Target, a bacterial RNA-binding protein or one domain of it: MSKRENDSISIEDLMQLFIKENNLTKGMQKIKIEETWSKMMGPGVATHTSAVKLQNKTLLIHLTSSVLREELSYGKEKIIKMMNEEIGEEIITKLMLV

Starting binder, a nanobody of 118 residues: QVQLVESGGGLVQPGGSLRLSCVASGFTIGDYRMNWFRQAPGKEREFVAGVNGVVTTSYYADSVKGRFTVSRDDAKNTVYLQMNSLKPEDTGVYYCKRTPSRRYPDLWGQGTQVTVSS

The two are predicted to dock like this:
Amino acid sequence: MSKRENDSISIEDLMQLFIKENNLTKGMQKIKIEETWSKMMGPGVATHTSAVKLQNKTLLIHLTSSVLREELSYGKEKIIKMMNEEIGEEIITKLMLV
Amino acid sequence: QVQLVESGGGLVQPGGSLRLSCVASGFTIGDYRMNWFRQAPGKEREFVAGVNGVVTTSYYADSVKGRFTVSRDDAKNTVYLQMNSLKPEDTGVYYCKRTPSRRYPDLWGQGTQVTVSS
Repeated sequence: MSKRENDSISIEDLMQLFIKENNLTKGMQKIKIEETWSKMMGPGVATHTSAVKLQNKTLLIHLTSSVLREELSYGKEKIIKMMNEEIGEEIITKLMLV
Repeated sequence: QVQLVESGGGLVQPGGSLRLSCVASGFTIGDYRMNWFRQAPGKEREFVAGVNGVVTTSYYADSVKGRFTVSRDDAKNTVYLQMNSLKPEDTGVYYCKRTPSRRYPDLWGQGTQVTVSS
């Protein structure tokens, strides 16, 4: 096991690393949210889900079944809570079922 | 301590019915997806049915669809499997399972024996 410290990092380099990590983090969040939706909701809901999108802390779920959309609408707050707990952070504050 | 305890299995004739129960302790079933699996002698465990923790949406293996109904009673922290029109091929040990989450691995019950024989 070796340990190496870089004692020369410019402010510009640090800002670029921060920007890169932010973009990677957002990409990883999107993938994780899509996977979490399928896992938590199960195959019955997943087969009727045509798109999962996260924008500005709003989770947007496109469903192909109006009956399922209506049924899920009664559990929005619980869905938000379950999704955030599985993800491990509060990245969803609003759920839209379309 | 966290556990699942199945009950309600037994010996039944073909065409008969059984209702299995899975009582959960140490966690709230409504926060998880709960599944039933079964295992015939000499075979691997196979999925039977499951229920979502948020809504009443349920899902079934093709071999039991239309004959089995999964449900839950959140007040009793219990998941049920109503098995109708039972066939000899439904024979096996039936297990209740809580699906894994980020914080917790799979949780299995000990199982309950179902035997469908004349």

The site considered here is mostly helical. One stretch of the target runs from Lys39 to Val45 and another from Leu68 to Gly88. Together they present nonpolar side chains, such as Met41, Leu72, Ile79 and Met82, among charged ones, such as Glu71, Lys78 and Glu86. Residues are numbered sequentially along each chain, without antibody numbering conventions. All structures and binding outcomes below were computed, and none was measured.

The starting nanobody, which could not be placed reliably on the target, served as the current lead. The first step made the changes D31N, T56S, T57R and Y59N, and the predicted outcome was a loss. It removed a negative charge from CDR1, while CDR2 gained a positive charge and lost an aromatic ring. Neither design had a dependable binding mode, so contacts could not explain the difference.

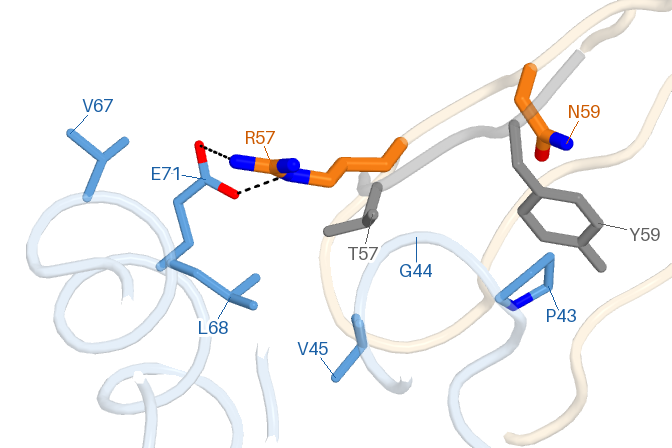
T57R and Y59N near target Pro43, Val45, Leu68 and Glu71, with old side chains in gray, new ones in orange and target residues in blue. Throughout, dashed lines are the polar contacts of just the one model drawn; the discussion ignores those that don't recur across predictions.

The next variant carried G30M, D31E and R33I, and its computed affinity decreased. Within CDR1, a flexible glycine and a basic arginine became hydrophobic, and the acidic side chain grew longer. The binder's position remained uncertain.

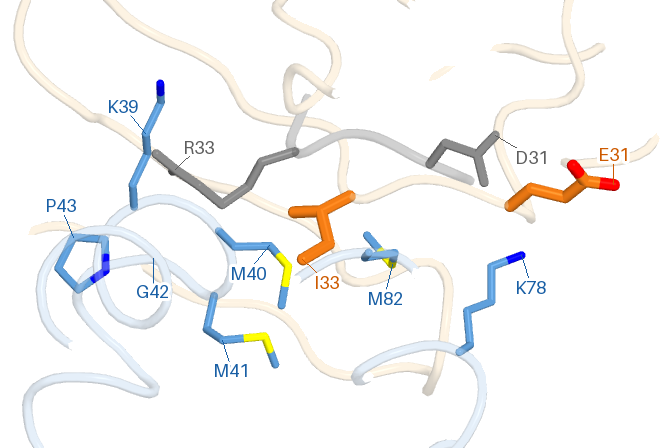
R33I and D31E with target Lys39 to Pro43, Lys78 and Met82.

When R33G, N52T and T56N were introduced, predicted binding was weakened. CDR1 lost the entire arginine side chain, and two small polar residues in CDR2 traded identities. No interface could be assigned.

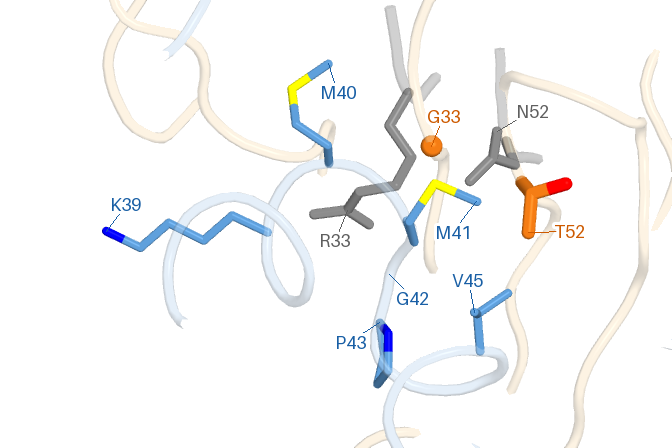
N52T and R33G beside target Lys39 to Pro43 and Val45.

In the presence of G53I, V54Y, T57L and R102F, modelled binding appeared diminished. These changes added hydrophobic surface to CDR2 and CDR3. Such surface generally helps only where it meets a complementary shape, and no settled fit emerged.

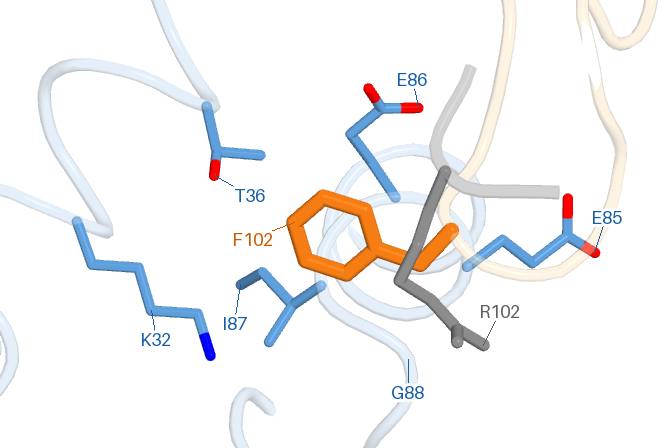
R102F with target Lys32, Thr36 and Glu85 to Gly88.

For V55G, T56G and S101T, the predicted result was a loss against the current lead. The paired glycines would be expected to loosen CDR2, while threonine added a methyl group in CDR3. Without a trustworthy complex, the cause stayed unknown.

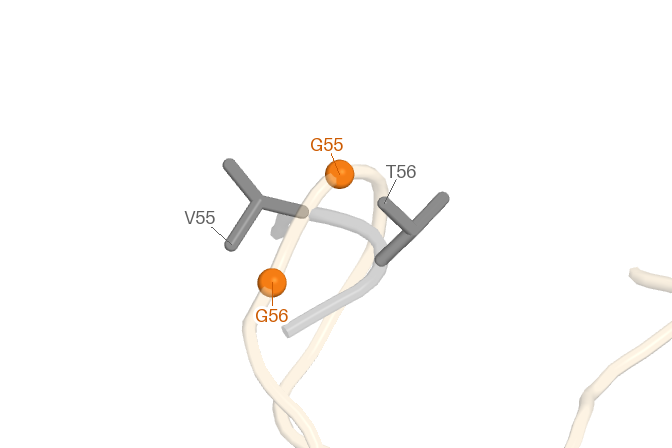
V55G and T56G, with the old binder laid onto the new pose and no target residue close enough to draw.

A variant with V54S, T56S, Y59W and S101L had lower computed affinity. Two branched CDR2 residues shrank to serine, and positions 59 and 101 became bulkier, but the nanobody still found no definite placement.

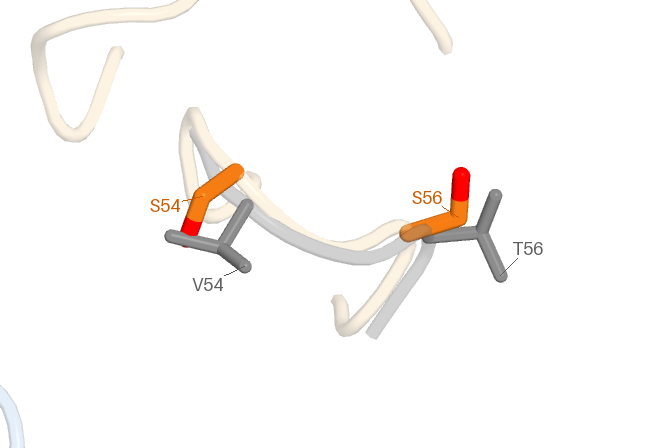
V54S and T56S, with the old binder overlaid on the new pose and no target residue within drawing range.

Introducing R33K, G53S, V54F and Y59S weakened predicted binding. This step kept the positive charge at position 33, added a ring at 54 and removed one at 59. It yielded no interpretable contacts, and the starting sequence remained the current lead.

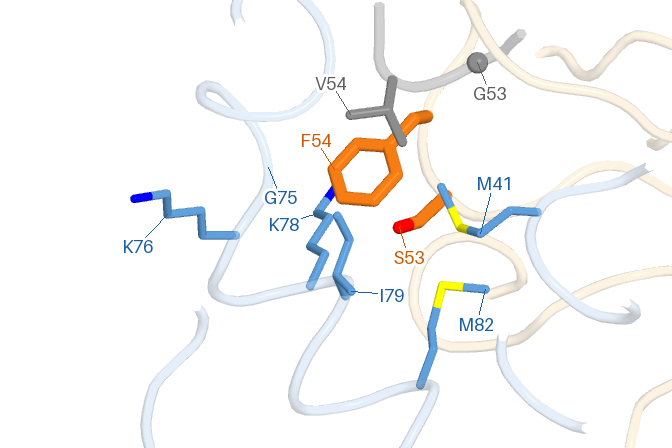
V54F and G53S near target Met41, Gly75, Lys78, Ile79 and Met82.

With G30S and S101T, modelled binding appeared enhanced, and the complex became well defined. In CDR1, Ser30 hydrogen-bonded to target Lys78 through both its backbone and its hydroxyl. In CDR3, Thr101 only grazed target Lys39, Met40 and Glu86. A hydroxyl is a suitable acceptor for a lysine amino group, which makes the serine a plausible contributor, although the two changes were not separated. Both were carried forward in the new lead.

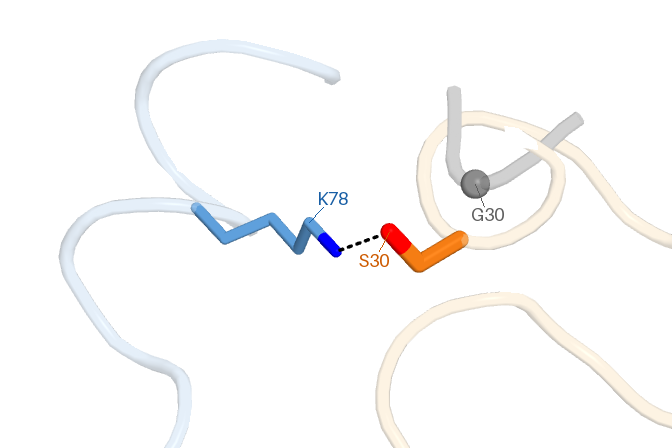
G30S beside target Lys78.

The computed outcome for S30A, D31W and P100T was a large loss. In the current lead, Ser30 had bonded to target Lys78, Asp31 had lain lightly against Lys78 and Met82, and Pro100 had brushed Lys39. The variant could no longer be positioned reliably. Removing the hydroxyl or relaxing the proline's constraint on CDR3 may have mattered, but no single change could be blamed.

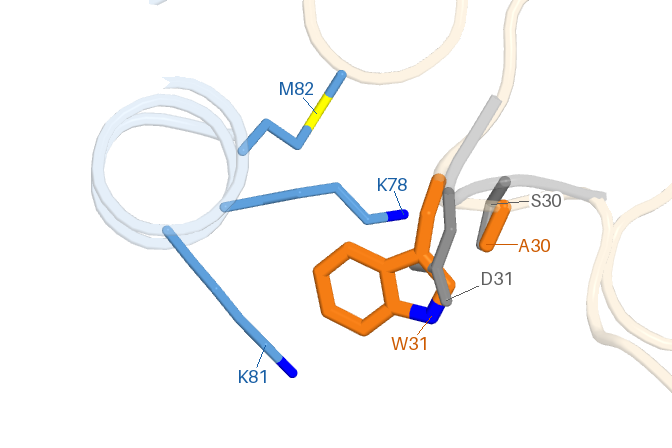
D31W and S30A laid onto the earlier pose, with target Lys78, Lys81 and Met82.

The variant G53N, Y59G, P100A and R102Y showed a sharp drop in predicted affinity and had no defined binding mode. Gly53 and Pro100 had made only marginal contacts, but Tyr59 had rested on target Pro43. Arg102 had hydrogen-bonded to the target backbone at Glu85 and Glu86 and lain against Glu86 and Gly88. Glycine has no ring to stack on a proline, and tyrosine lacks arginine's charge and multiple donors, so either replacement could have removed an anchor.

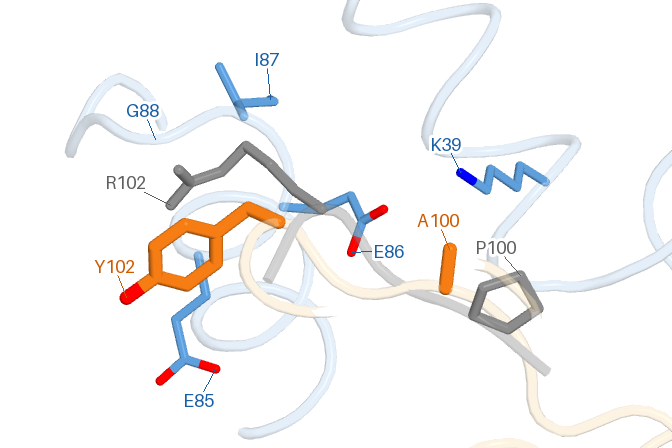
R102Y and P100A with target Lys39 and Glu85 to Gly88.

When T56S, T57Y, Y59G and T101A were introduced, computed binding was greatly weakened. Thr56 had hydrogen-bonded to target Glu71, Thr57 had just reached Leu68 and Glu71, and Thr101 had been peripheral. The ring over target Pro43 was again deleted, while a new one at position 57 may have been hard to accommodate. The resulting complex was too uncertain to test either idea.

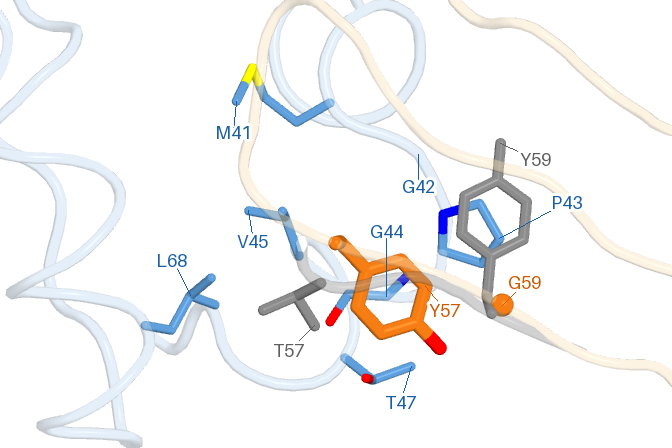
T57Y and Y59G laid onto the earlier pose, near target Met41 to Val45 and Leu68.

In the presence of G53M, Y59F, P100L and T101L, modelled binding appeared much diminished, and the placement became unreliable. Phenylalanine preserved the ring that had met target Pro43. The other changes put larger hydrophobic groups at positions that had skimmed the target near Lys78, Lys39 and Glu86. Light contact evidently need not mean that there is a pocket to fill.

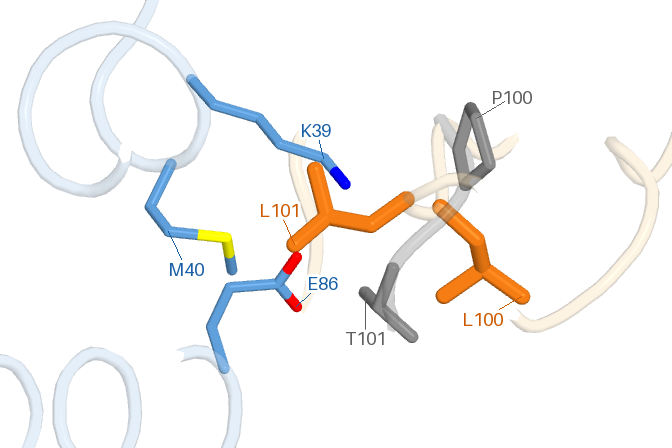
T101L and P100L laid onto the earlier pose, beside target Lys39, Met40 and Glu86.

For S30G and T101I, the prediction was a heavy loss. Position 30 reverted to glycine, giving up the hydroxyl that had met target Lys78, and position 101 became nonpolar beside Lys39, Met40 and Glu86. No dependable interface survived. This was consistent with a role for Ser30, for a small polar residue at 101, or for both.

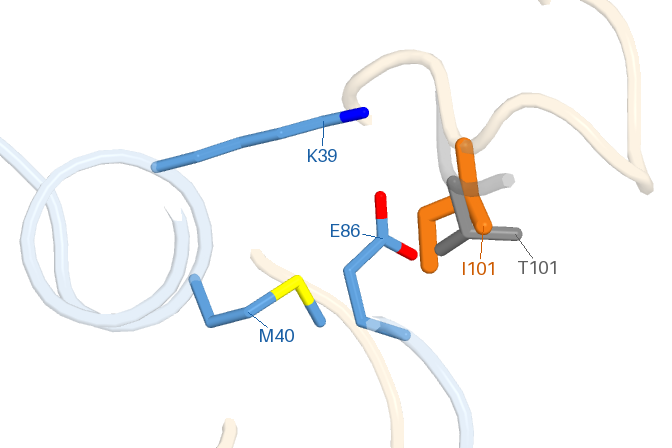
T101I laid onto the earlier pose, with target Lys39, Met40 and Glu86.

The variant S30Y, D31A, T101L and R102L also had far lower computed affinity. It replaced the serine bonded to target Lys78 and the arginine bonded to the backbone of Glu85 and Glu86, along with a lightly engaged neighbour of each. Leucine cannot supply side-chain hydrogen bonds, which may help explain why the defined pose vanished. The lead with Ser30 and Thr101 was retained.

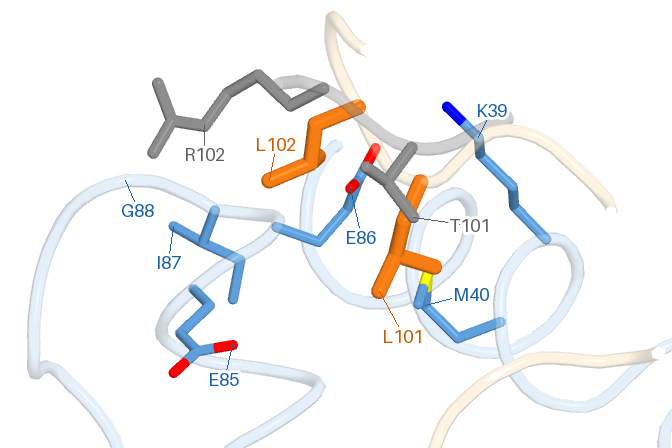
R102L and T101L laid onto the earlier pose, near target Lys39, Met40 and Glu85 to Gly88.

When I29V, G53P, V55G and T57I were introduced, predicted binding was greatly improved. Gly53 had scarcely reached target Lys78, whereas Pro53 hydrogen-bonded to it through the backbone and rested against Met82. Ile57 nestled against target Val45, Leu68 and Leu72, where threonine had made only slight contact with Leu68 and Glu71. Gly55 gave up most of valine's contact with Glu71 and Leu72, and position 29 stayed outside the interface.

A rigid proline beside a flexible glycine may have shaped CDR2 to the site, while isoleucine suited the aliphatic patch. The gain belonged to the set as a whole, and it came even though Ser30 lost its side-chain bond to target Lys78 and Arg33 lost its packing against Met40 and Met41. All four changes entered the current lead.

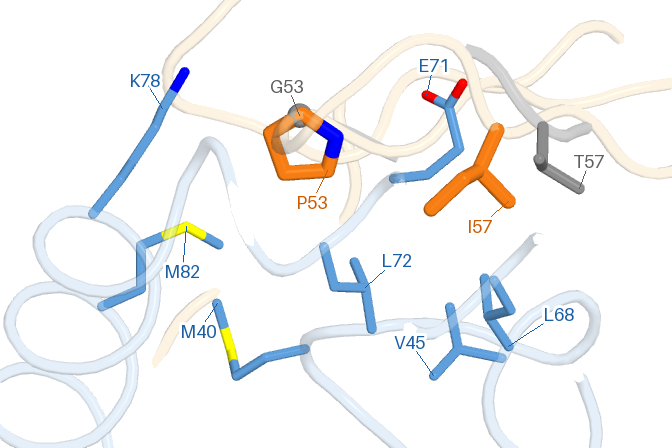
T57I and G53P with target Val45, Leu68, Leu72, Lys78 and Met82.

With D31W and V54M, modelled binding appeared diminished. Trp31 spread across target Lys78, Lys81 and Met82, far more contact than aspartate had made. Met54 kept valine's contacts with Leu72, Lys78 and Ile79 but exchanged Met41 for Gly75. Elsewhere, binder Asn52 lost its bond to the backbone of target Met41, and Tyr59 left Gly44. Binder Arg72, in the framework, came near the like-charged Lys78. These costs may have outweighed the additions, which included Pro53 meeting target Met40 and a salt bridge from Arg102 to Glu85.

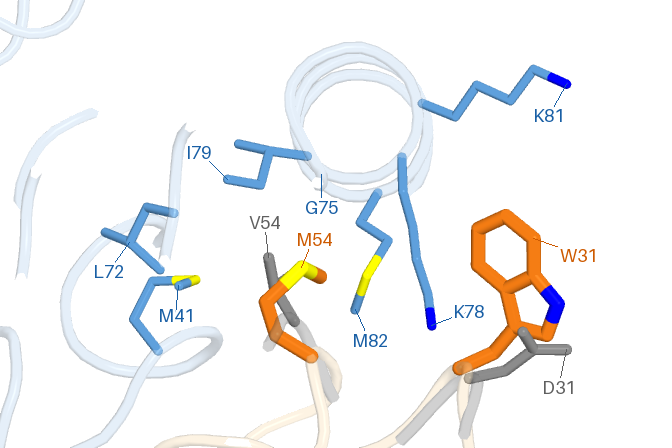
V54M and D31W with target Met41, Leu72, Lys78, Ile79, Lys81 and Met82.

The computed outcome for P53W, V54I, T56N and I57T was a loss. Trp53 touched a broad area of the target, including Met40, Met41, Ile79 and Met82, and bonded to the Met40 backbone, but proline's backbone bond to Lys78 was gone. Ile54 no longer reached Met41 or Leu72, and Asn56 lost threonine's bonds to Glu71. Thr57 bonded to Glu71 but abandoned the aliphatic patch, while Asp31 gained a salt bridge to Lys78. The new interactions apparently did not repay the disrupted CDR2 fit.

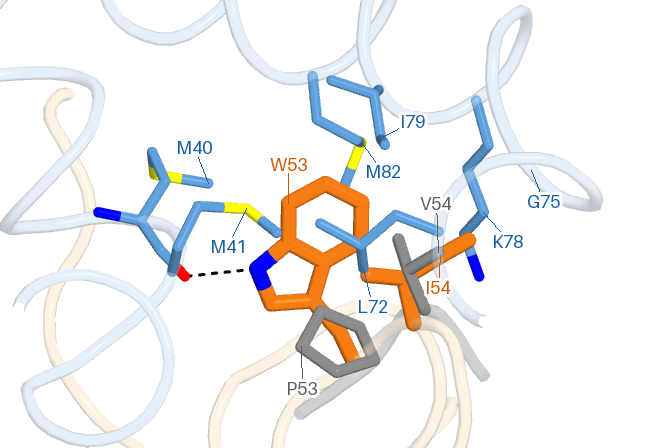
V54I and P53W near target Met40, Met41, Leu72, Lys78, Ile79 and Met82.

The variant D31W, N52T and T56N had increased predicted affinity. Trp31 again covered target Lys78, Lys81 and Met82, where an indole can lie against methionine and the hydrocarbon stems of lysines. Thr52 stayed against target Met41 without asparagine's backbone bond, and Asn56 gave up the bonds to Glu71. Val54 also lost contact with Met41, and Ile57 with Leu72. With so much surrendered, the contacts did not fully explain the gain. Each change had appeared in a less favorable variant before, so context probably mattered. All three were carried forward.

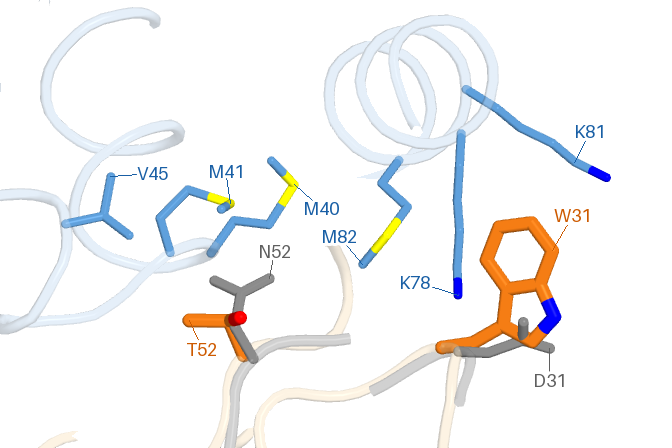
D31W and N52T with target Met40, Met41, Val45, Lys78, Lys81 and Met82.

When W31N, Y32F and S58A were introduced, computed binding was left essentially unchanged. Asn31 only brushed target Lys78 and Met82, and positions 32 and 58 made no persistent contact before or after. Losing the tryptophan's broad contact thus carried no clear net cost, which cautions against crediting it with the previous gain. The current lead was kept.

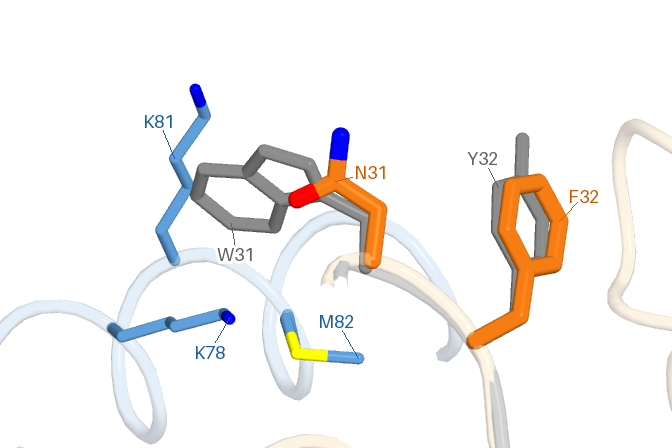
W31N and Y32F near target Lys78, Lys81 and Met82.

The best design overall combined I29V, G30S, D31W, N52T, G53P, V55G, T56N, T57I and S101T. It had a confidently modelled interface and was predicted to bind far better than the start.

Its sequence: QVQLVESGGGLVQPGGSLRLSCVASGFTVSWYRMNWFRQAPGKEREFVAGVTPVGNISYYADSVKGRFTVSRDDAKNTVYLQMNSLKPEDTGVYYCKRTPTRRYPDLWGQGTQVTVSS

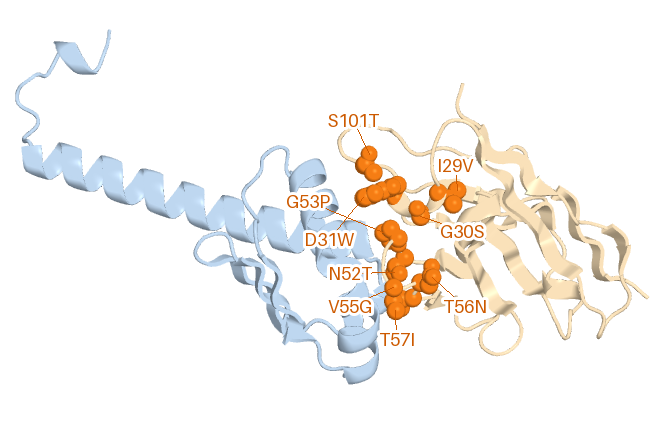
The whole final complex, with the target in pale blue, the binder in pale orange and side chains differing from the start as orange spheres.

The predictions favor a compact, largely nonpolar CDR2 on this target. Pro53 met target Met82, Val54 fitted among Leu72, Gly75, Lys78 and Ile79, and Ile57 covered Val45 and Leu68. Thr52 lay against target Met41, and Tyr59 supplied a ring over Pro43 and Gly44. Around this core, the favored polar contacts involved backbone atoms: binder Ser30 and Pro53 bonded through theirs to target Lys78, while Arg33 and Arg102 reached the target backbone at Lys39 and Glu85, respectively. Position 31 accepted either tryptophan or asparagine, and the bonds from position 56 to target Glu71 were dispensable.

The predictions disfavored variants that enlarged Val54, put bulky hydrophobic residues at 101, or replaced Ser30, Tyr59, Pro100 or Arg102. More positive charge near target Lys78 is also likely to be unhelpful, since binder Arg72 already sat close to it. Because changes always came in groups, these preferences apply most securely in combination, and they favor a well-fitted loop over simply adding contact area.